The target is a PadR family transcriptional regulator from Eubacteriales: MTYQVTAPLLDACVLGILEKEDYYGYTLTQKVQEVIDISESTLYPVLRRLQKEGELATYDSPVQGRNRRYYRITPAGKEKLKFYKKEWKSYKEGIDRLLSGKLNVEFSFSVNINNGKGAKGNE

The starting binder is a nanobody, numbered sequentially along its chain: QLQLVESGGGLVQAGGSMRLSCAASGSVSGYSMGWHRQAPGKQRELVAAILNGATNYDDSVKGRFTISRDNTKNTVYLQMNSLKVEDTAVYYCARYDFTLFAYKDYWGQGTQVTVSS

Folding the sequences together gives this model.
């Protein structure tokens, strides 16, 4: 079963991979493909957009007589990744509750939910 | 609809300095903002970007240009020092909105910077 992955979510995945270390084009593509079944043609626009917006930078490294184009996350890219991680956490928690058949069970229907906590008490 | 309006461009001698401003009709705080430029016959290229104080610069301007913002005035700046003829271009301000599901880019109309030798 193949799942659709939006282009913004691919941004987040690429930035998450590069936060740990730099990769060159071929190896970066392979890292993404370990988890997400996508083509290079789908990934390349993501890389170009992240470069265009300044979240990725590239550099050439002549290794063993071959010039390789490495990708590196920038400080702005790290900030974008922080936003994506926060958004993903919130999104995942919401979806997991719906899929489990549970709402926020800890006094979701408690009184005074408008601007305060219910009668849960401080536990 | 967010509007971005650039100003501060003009003619300057090589070696000189100039500051561009980008006035936004909405918040710049917490948003990904950038400056791009387009020289005649060339594609628009990133110059500088800022998100939450983190910055990134194109190698050709690093050490000479500084991006900054004033959140109270909803304005983004590009301070350009040690200008070169190669910096001649139309400079565009951008805001890149993103979510888990979509992007939306906003662009200004641009301001001309001409560096004479």
């Amino acid at each position: 079963m193949t799942y659709q992955v939006t282009a913004p979510l691919l941004d987040a995945c690429v930035l998450g991979i590069l936060e740990k270390e730099d990769y060159y084009g071929y190896t970066l593509t392979q890292k993404v493909q370990e988890v997400i079944d996508i083509s290079e043609s789908t990934l390349y626009p993501v890389l170009r957009r992240l470069q265009k917006e300044g979240e990725l930078a590239t550099y050439d490294s002549p290794v063993q007589g071959r010039n390789r184009r490495y990708y590196r996350i920038t400080p702005a890219g790290k900030e974008k990744l922080k936003f994506y991680k926060k958004e993903w956490k919130s999104y995942k928690e919401g979806i997991d509750r719906l899929l489990s058949g549970k709402l926020n069970v800890e006094f979701s229907f408690s009184v005074n939910i408008n601007n305060g906590k219910g009668a849960k008490g401080n536990e | 609809q967010l509007q971005l309006v650039e100003s501060g461009g003009g003619l300057v001698q090589a070696g000189g300095s100039m500051r561009l401003s980008c006035a936004a009709s909405g918040s710049v705080s917490g948003y990904s903002m950038g400056w791009h430029r387009q020289a005649p016959g060339k594609q628009r290229e990133l110059v500088a970007a800022i998100l939450n104080g983190a910055t990134n610069y194109d190698d050709s301007v690093k050490g000479r240009f500084t991006i900054s913002r004033d959140n109270t005035k909803n304005t983004v700046y590009l301070q350009m020092n040690s200008l070169k003829v190669e910096d001649t271009a139309v400079y565009y301000c951008a805001r890149y909105d993103f979510t888990l599901f979509a992007y939306k880019d906003y662009w200004g109309q641009g301001t001309q910077v001409t560096v004479s030798s």

Every structure and change in binding described here is a computed prediction, and none has been measured.

The first mutant has lysine in place of Ser32, a residue in the binder's CDR1 that only grazes the target's Glu55. The model expects binding to fall. It finds no reliable placement for the mutant, so there are no contacts to explain the loss. The starting design remains the parent sequence, on which the next replacement is made.

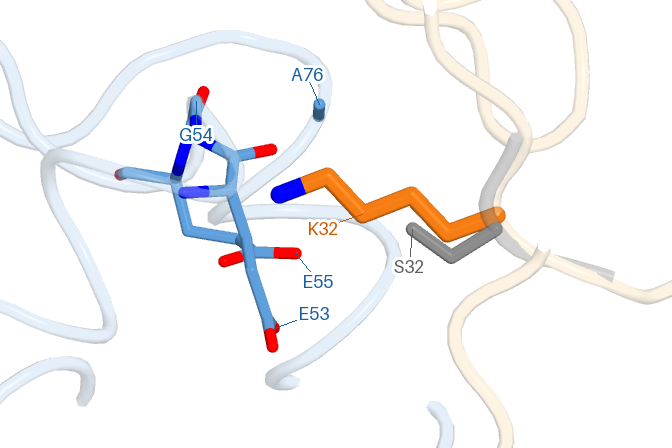
Lysine (orange) in place of Ser32 (gray), overlaid on the parent's pose, with target residues Glu53, Gly54 and Glu55 in blue. Dashes in these pictures mark polar contacts in a single prediction; the description keeps to bonds found in a majority of the models.

Next comes tryptophan in place of Phe98 in CDR3, where the phenyl ring rests on Lys80, Phe83 and Tyr84 of a target helix. Predicted affinity stands above that of the parent sequence, and Trp98 is kept. The indole touches the same residues, while the binder's Thr99 gains a backbone hydrogen bond to target Tyr84 and its Leu100 packs against that tyrosine. The larger ring probably fills the site better and settles the adjoining loop.

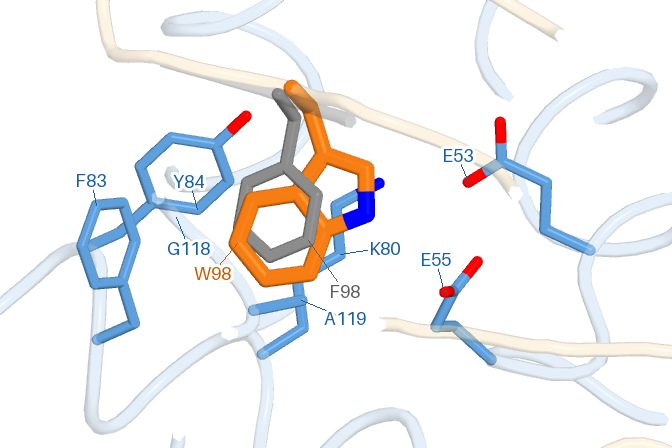
Tryptophan in place of Phe98, with target residues Lys80, Phe83 and Tyr84.

The third mutant combines phenylalanine in place of Leu51 and tyrosine in place of Asn56, both in CDR2, with arginine in place of Tyr96 in CDR3. Leu51 lies against the target's Glu79 and Lys80, Asn56 against its Thr74, and Tyr96 against its Glu53. The modelled interface is likely better than that of the parent sequence, and all three replacements are carried forward.

The binder shifts so that Phe51 meets target Glu79 and Phe83, Tyr56 covers target Gly54, and Arg96 forms a salt bridge with target Glu53. Among other adjustments, binder Tyr103 trades a hydrogen bond to the target's Ala7 backbone for one to its Lys80. Aromatic packing and charge pairing may both help, but their shares cannot be separated.

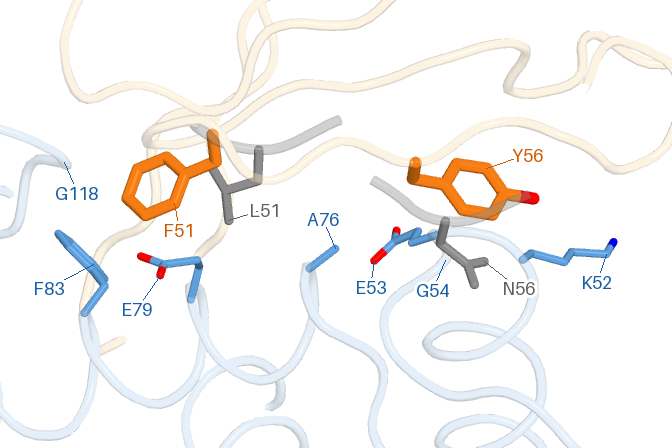
Phenylalanine in place of Leu51 and tyrosine in place of Asn56, with target residues Gly54, Glu79 and Phe83.

Glycine in place of Ala54 in CDR2 is paired with serine in place of Thr99 in CDR3. The alanine touches target Glu79, and the threonine makes the backbone hydrogen bond to target Tyr84. The model expects binding to fall sharply. In a shifted pose, the new glycine has no lasting contact, Ser99 merely brushes target Pro8 and Tyr84, and binder Tyr103 stops packing against target Asp11. Glycine removes a methyl group and loosens the backbone, though this mutant alone cannot assign the loss.

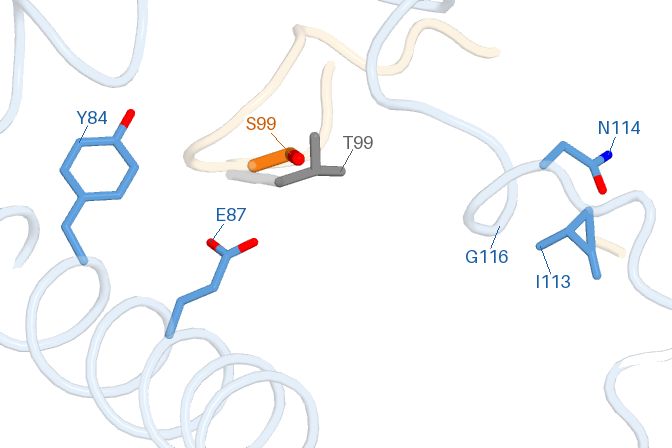
Serine in place of Thr99 in the double mutant, with target residues Tyr84 and Glu87.

Serine in place of Thr99 then appears alone, again at the backbone link to target Tyr84. Predicted affinity stands about level with that of the parent sequence, which is retained. The hydrogen bond survives, although binder Tyr103 again loses its packing against target Asp11. The threonine's methyl group seems dispensable, which points to the glycine as the main liability in the preceding pair.

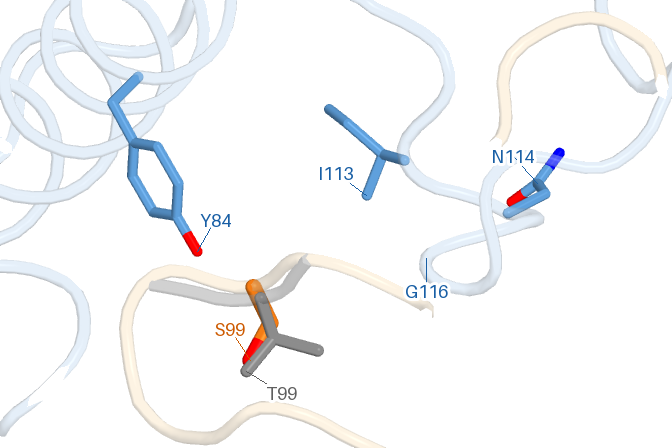
Serine in place of Thr99, with target residues Tyr84, Ile113 and Asn114.

Another mutant carries tyrosine in place of Phe51, phenylalanine in place of Tyr56 and leucine in place of Arg96. In the parent, Phe51 touches the target's Glu79 and Phe83, Tyr56 touches its Gly54, and Arg96 pairs with its Glu53. The computed interface is likely worse than that of the parent sequence. As the pose moves, Tyr51 leaves target Phe83 for Lys80, Phe56 adds target Thr74, and Leu96 touches Glu53 without balancing its charge. The lost salt bridge and the lost aromatic contact are both plausible causes.

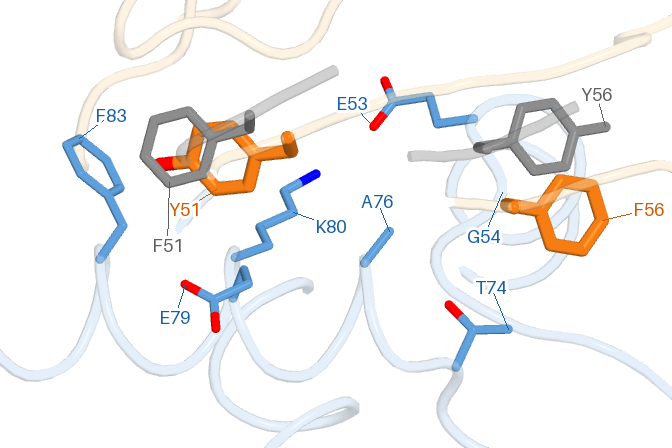
Tyrosine in place of Phe51 and phenylalanine in place of Tyr56, with target residues Gly54, Thr74, Glu79 and Lys80.

The seventh mutant alters every CDR, with phenylalanine in place of Gly30, serine in place of Phe51 and tryptophan in place of Ala102. Gly30 has no settled partner, Phe51 sits against target Glu79 and Phe83, and Ala102 just reaches target Pro8. The model expects binding to drop steeply and cannot place the binder with confidence. Removing a contacting ring could be responsible, as could adding bulk where small residues stood.

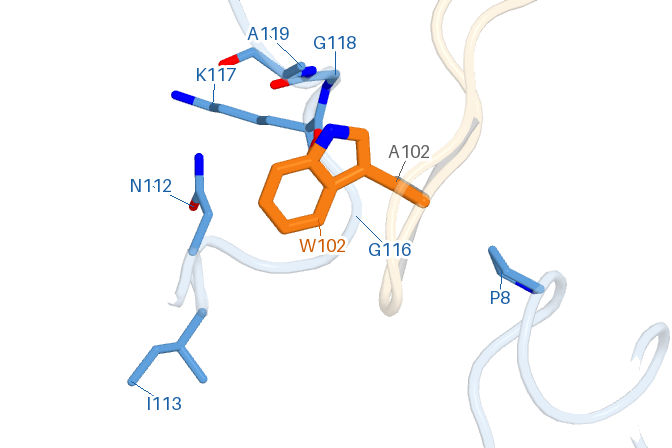
Tryptophan in place of Ala102, with target residues Pro8, Asn112 and Ile113.

Asparagine in place of Gly30 comes with glutamate in place of Trp98 and asparagine in place of Leu100. Gly30 makes no regular contact, but Trp98 covers target Lys80, Phe83 and Tyr84. Leu100 nestles among the target's Tyr84, Glu87, Trp88 and Tyr91, with a backbone hydrogen bond to its Thr6. Predicted affinity stands far below that of the parent sequence. No dependable pose emerges, plausibly because polar side chains are poor substitutes on such an aromatic surface, though the three effects are not separated.

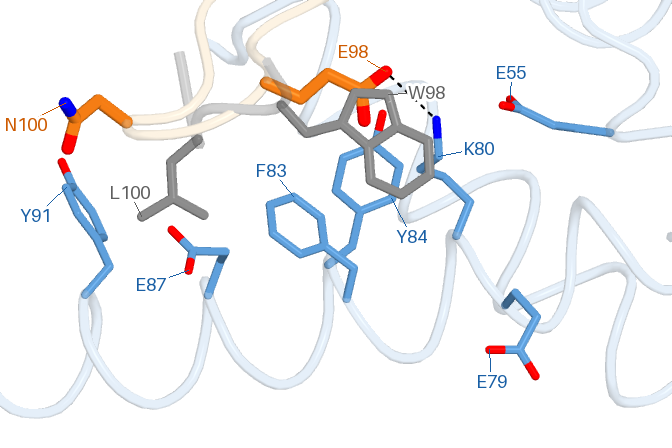
Asparagine in place of Leu100 and glutamate in place of Trp98, with target residues Phe83, Tyr84, Glu87 and Tyr91.

Aspartate in place of Gly53 changes a CDR2 residue with no persistent target contact. The modelled interface is likely far worse than that of the parent sequence. The aspartate finds no partner either, yet in CDR3 both Trp98 and Thr99 lose their hold on target Tyr84. Local contacts do not explain this. The loop may need glycine's backbone freedom, or a negative charge may be unwelcome in a loop facing target Glu79.

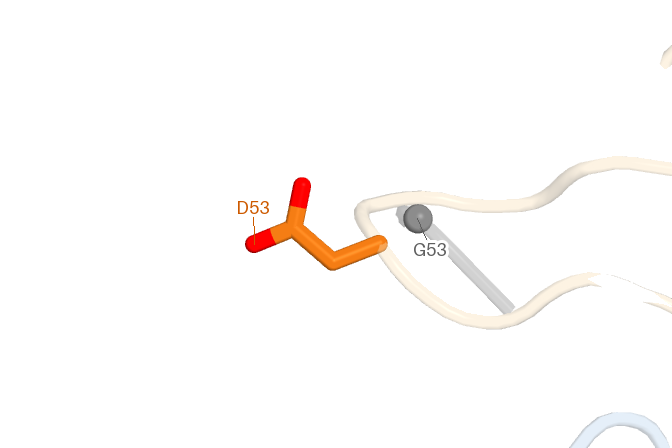
Aspartate in place of Gly53, with no target residue near enough to be shown.

Aspartate in place of Trp98 alters the residue lying across target Lys80, Phe83 and Tyr84. The model expects binding to fall a long way. Asp98 forms a salt bridge with target Arg49, and binder Arg96 gains one with target Glu55, but the ring's packing is gone. So are the hydrogen bonds from binder Thr99 and Tyr103 to that helix. New ion pairs apparently cannot repay the loss of a broad nonpolar contact.

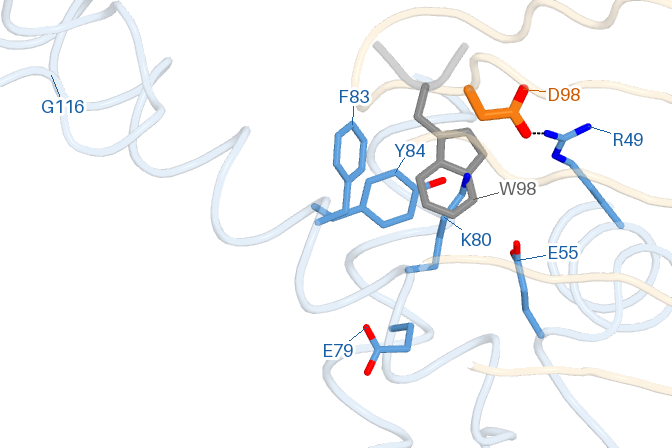
Aspartate in place of Trp98, with target residues Arg49, Lys80, Phe83 and Tyr84.

The next mutant has isoleucine in place of Tyr31, tyrosine in place of Phe51 and aspartate in place of Phe101. Tyr31 in CDR1 lacks a steady partner, Phe51 meets target Glu79 and Phe83, and Phe101 in CDR3 rests on target Thr6, Leu9 and Tyr91. Computed affinity stands far below that of the parent sequence, and the binding geometry is uncertain. A charge at the largely nonpolar site of Phe101 is a reasonable suspect, but the other replacements may contribute.

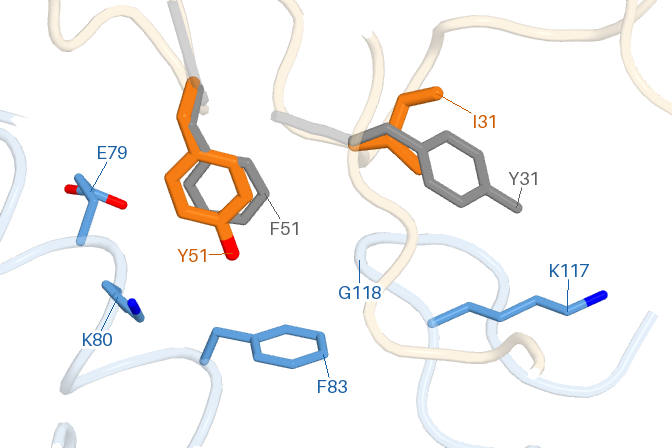
Tyrosine in place of Phe51 and isoleucine in place of Tyr31, overlaid on the parent's pose, with target residues Glu79, Lys80 and Phe83.

Phenylalanine in place of Ser29 accompanies valine in place of Thr99. Ser29 in CDR1 has no stable contact, while Thr99 holds the backbone hydrogen bond to target Tyr84. The predicted interface is likely much worse than that of the parent sequence, with no trustworthy pose to show why. Valine lacks the hydroxyl shared by threonine and the tolerated serine, but the new ring in CDR1 could equally be the cause.

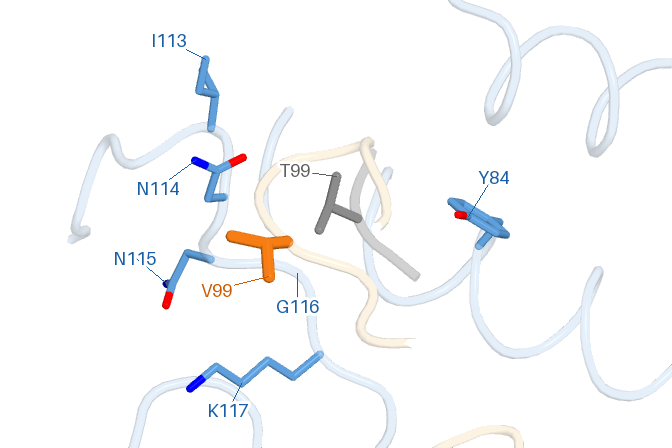
Valine in place of Thr99, overlaid on the parent's pose, with target residues Tyr84, Ile113 and Asn114.

Tyrosine in place of Ala54 enlarges a CDR2 side chain that touches target Glu79. The model expects binding to fall sharply. The ring reaches target Pro75 as well as Glu79, but CDR3 rearranges: Thr99 loses its backbone hydrogen bond to target Tyr84, and Leu100 switches its own from target Thr6 to Tyr84. Extra bulk at one edge of the interface seems to disturb the fit elsewhere.

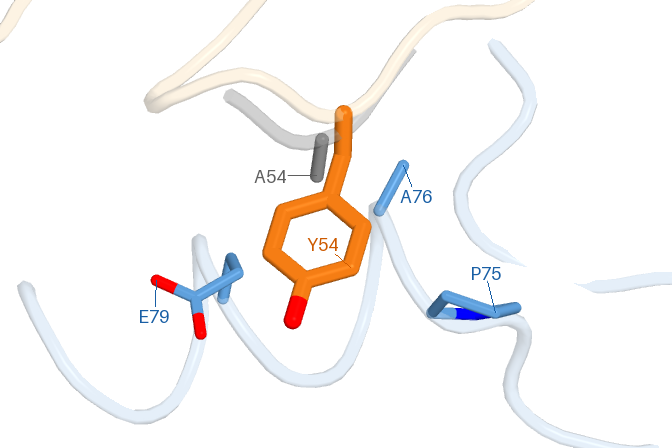
Tyrosine in place of Ala54, with target residues Pro75, Ala76 and Glu79.

Isoleucine in place of Asn52 in CDR2 is combined with leucine in place of Ala102 in CDR3. The original residues make only glancing contact, with target Glu79 and Pro8 respectively. Predicted affinity stands far below that of the parent sequence. The model settles on no clear arrangement, and such light contacts do not explain so large a loss. Either site may lack room for a bulky hydrophobic group.

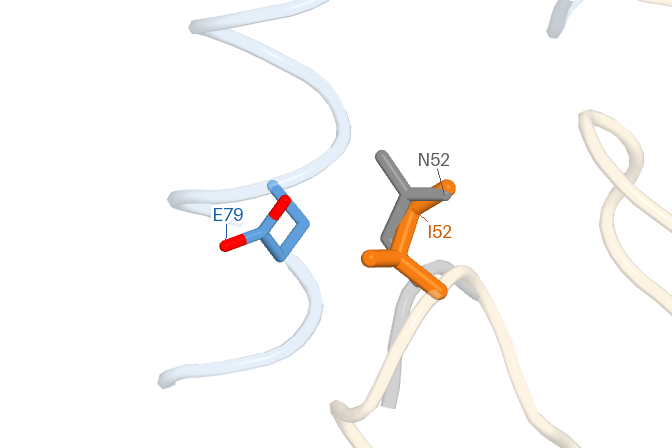
Isoleucine in place of Asn52, overlaid on the parent's pose, with target residue Glu79.

Lysine in place of Ser32 is now paired with serine in place of Thr99. In this parent, Ser32 has no consistent contact and Thr99 bonds through the backbone to target Tyr84. The modelled interface is likely better than that of the parent sequence, and both replacements are kept.

Lys32 forms salt bridges with target Glu53 and Glu55 and a hydrogen bond to the Glu53 backbone, while Ser99 preserves the link to Tyr84. Because the serine alone changes little, the lysine probably supplies the gain. The same lysine is unfavorable in the starting design, so its value appears to depend on the replacements that now accompany it.

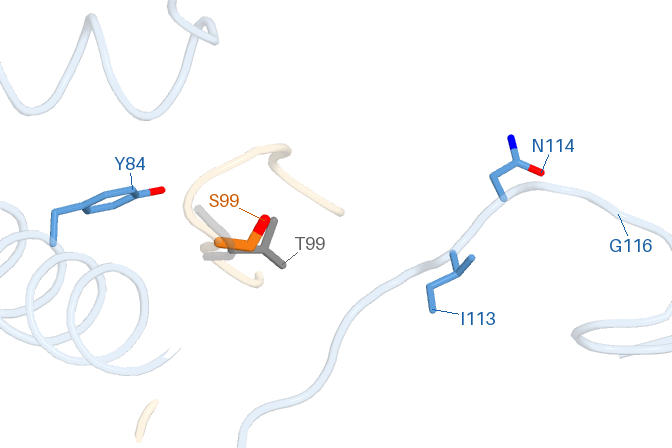
Serine in place of Thr99 in the double mutant, with target residues Tyr84, Ile113 and Gly116.

Histidine in place of Phe51 comes with proline in place of Ala54. Both original CDR2 residues touch target Glu79, and Phe51 also reaches target Phe83. The model expects binding to fall steeply. His51 hydrogen bonds to Glu79 but gives up Phe83, Pro54 touches target Pro75 and Glu79, and binder Phe101 loses target Thr6. Weaker aromatic packing or a backbone constrained by proline may outweigh the new bond.

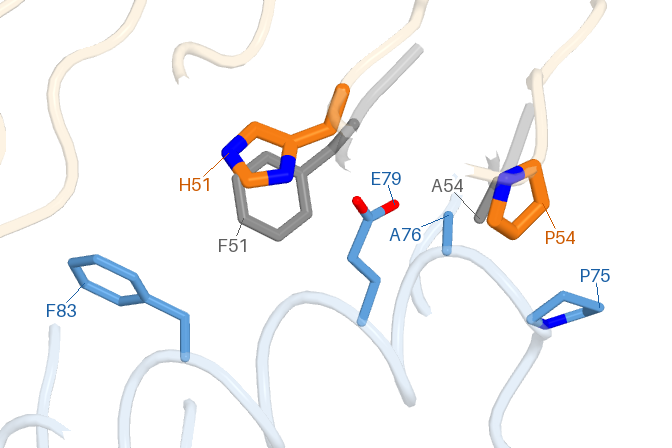
Proline in place of Ala54 and histidine in place of Phe51, with target residues Pro75, Glu79 and Phe83.

The best design carries Lys32, Phe51, Tyr56, Arg96, Trp98 and Ser99. It has a confidently modelled interface and is predicted to bind far better than the starting nanobody.

Its sequence is: QLQLVESGGGLVQAGGSMRLSCAASGSVSGYKMGWHRQAPGKQRELVAAIFNGATYYDDSVKGRFTISRDNTKNTVYLQMNSLKVEDTAVYYCARRDWSLFAYKDYWGQGTQVTVSS

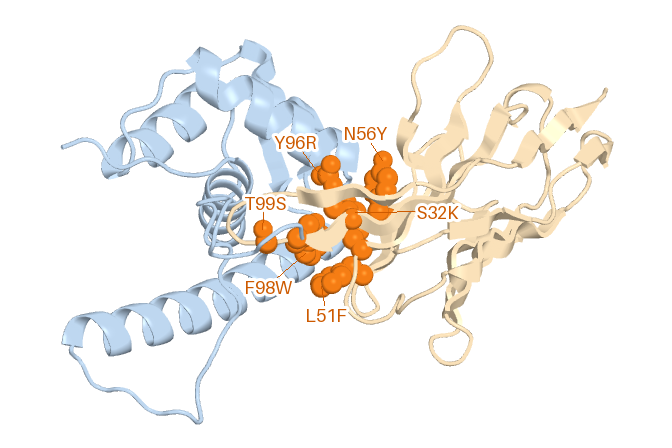
The whole final complex, with the target in pale blue, the binder in pale orange and side chains that differ from the start as orange spheres.

Against this target, the predictions favor a CDR3 that lays large nonpolar side chains along the helix from Lys80 to Tyr91: tryptophan at binder position 98, leucine at 100 and phenylalanine at 101. Serine or threonine at 99 keeps the backbone bond to target Tyr84, and binder Tyr103 hydrogen bonds to target Asp11 and Lys80. The target's acidic Glu53 and Glu55 suit lysine at binder position 32, given the other retained replacements. Phe51, Tyr56 and Arg96 of the binder are favored as a group. The rings cover target Glu79, Phe83 and Gly54, although the arginine's salt bridge is not among the final contacts.

The predictions disfavor acidic residues at binder positions 53 and 98 and, on the weaker evidence of combined replacements, polar ones at 51, 100 and 101. They favor leaving the binder's Gly53 and Ala54 alone, and give no support to extra bulk at 29, 30 or 102. A new salt bridge or hydrogen bond is expected to help most when the aromatic packing and the backbone bonds of CDR3 stay intact.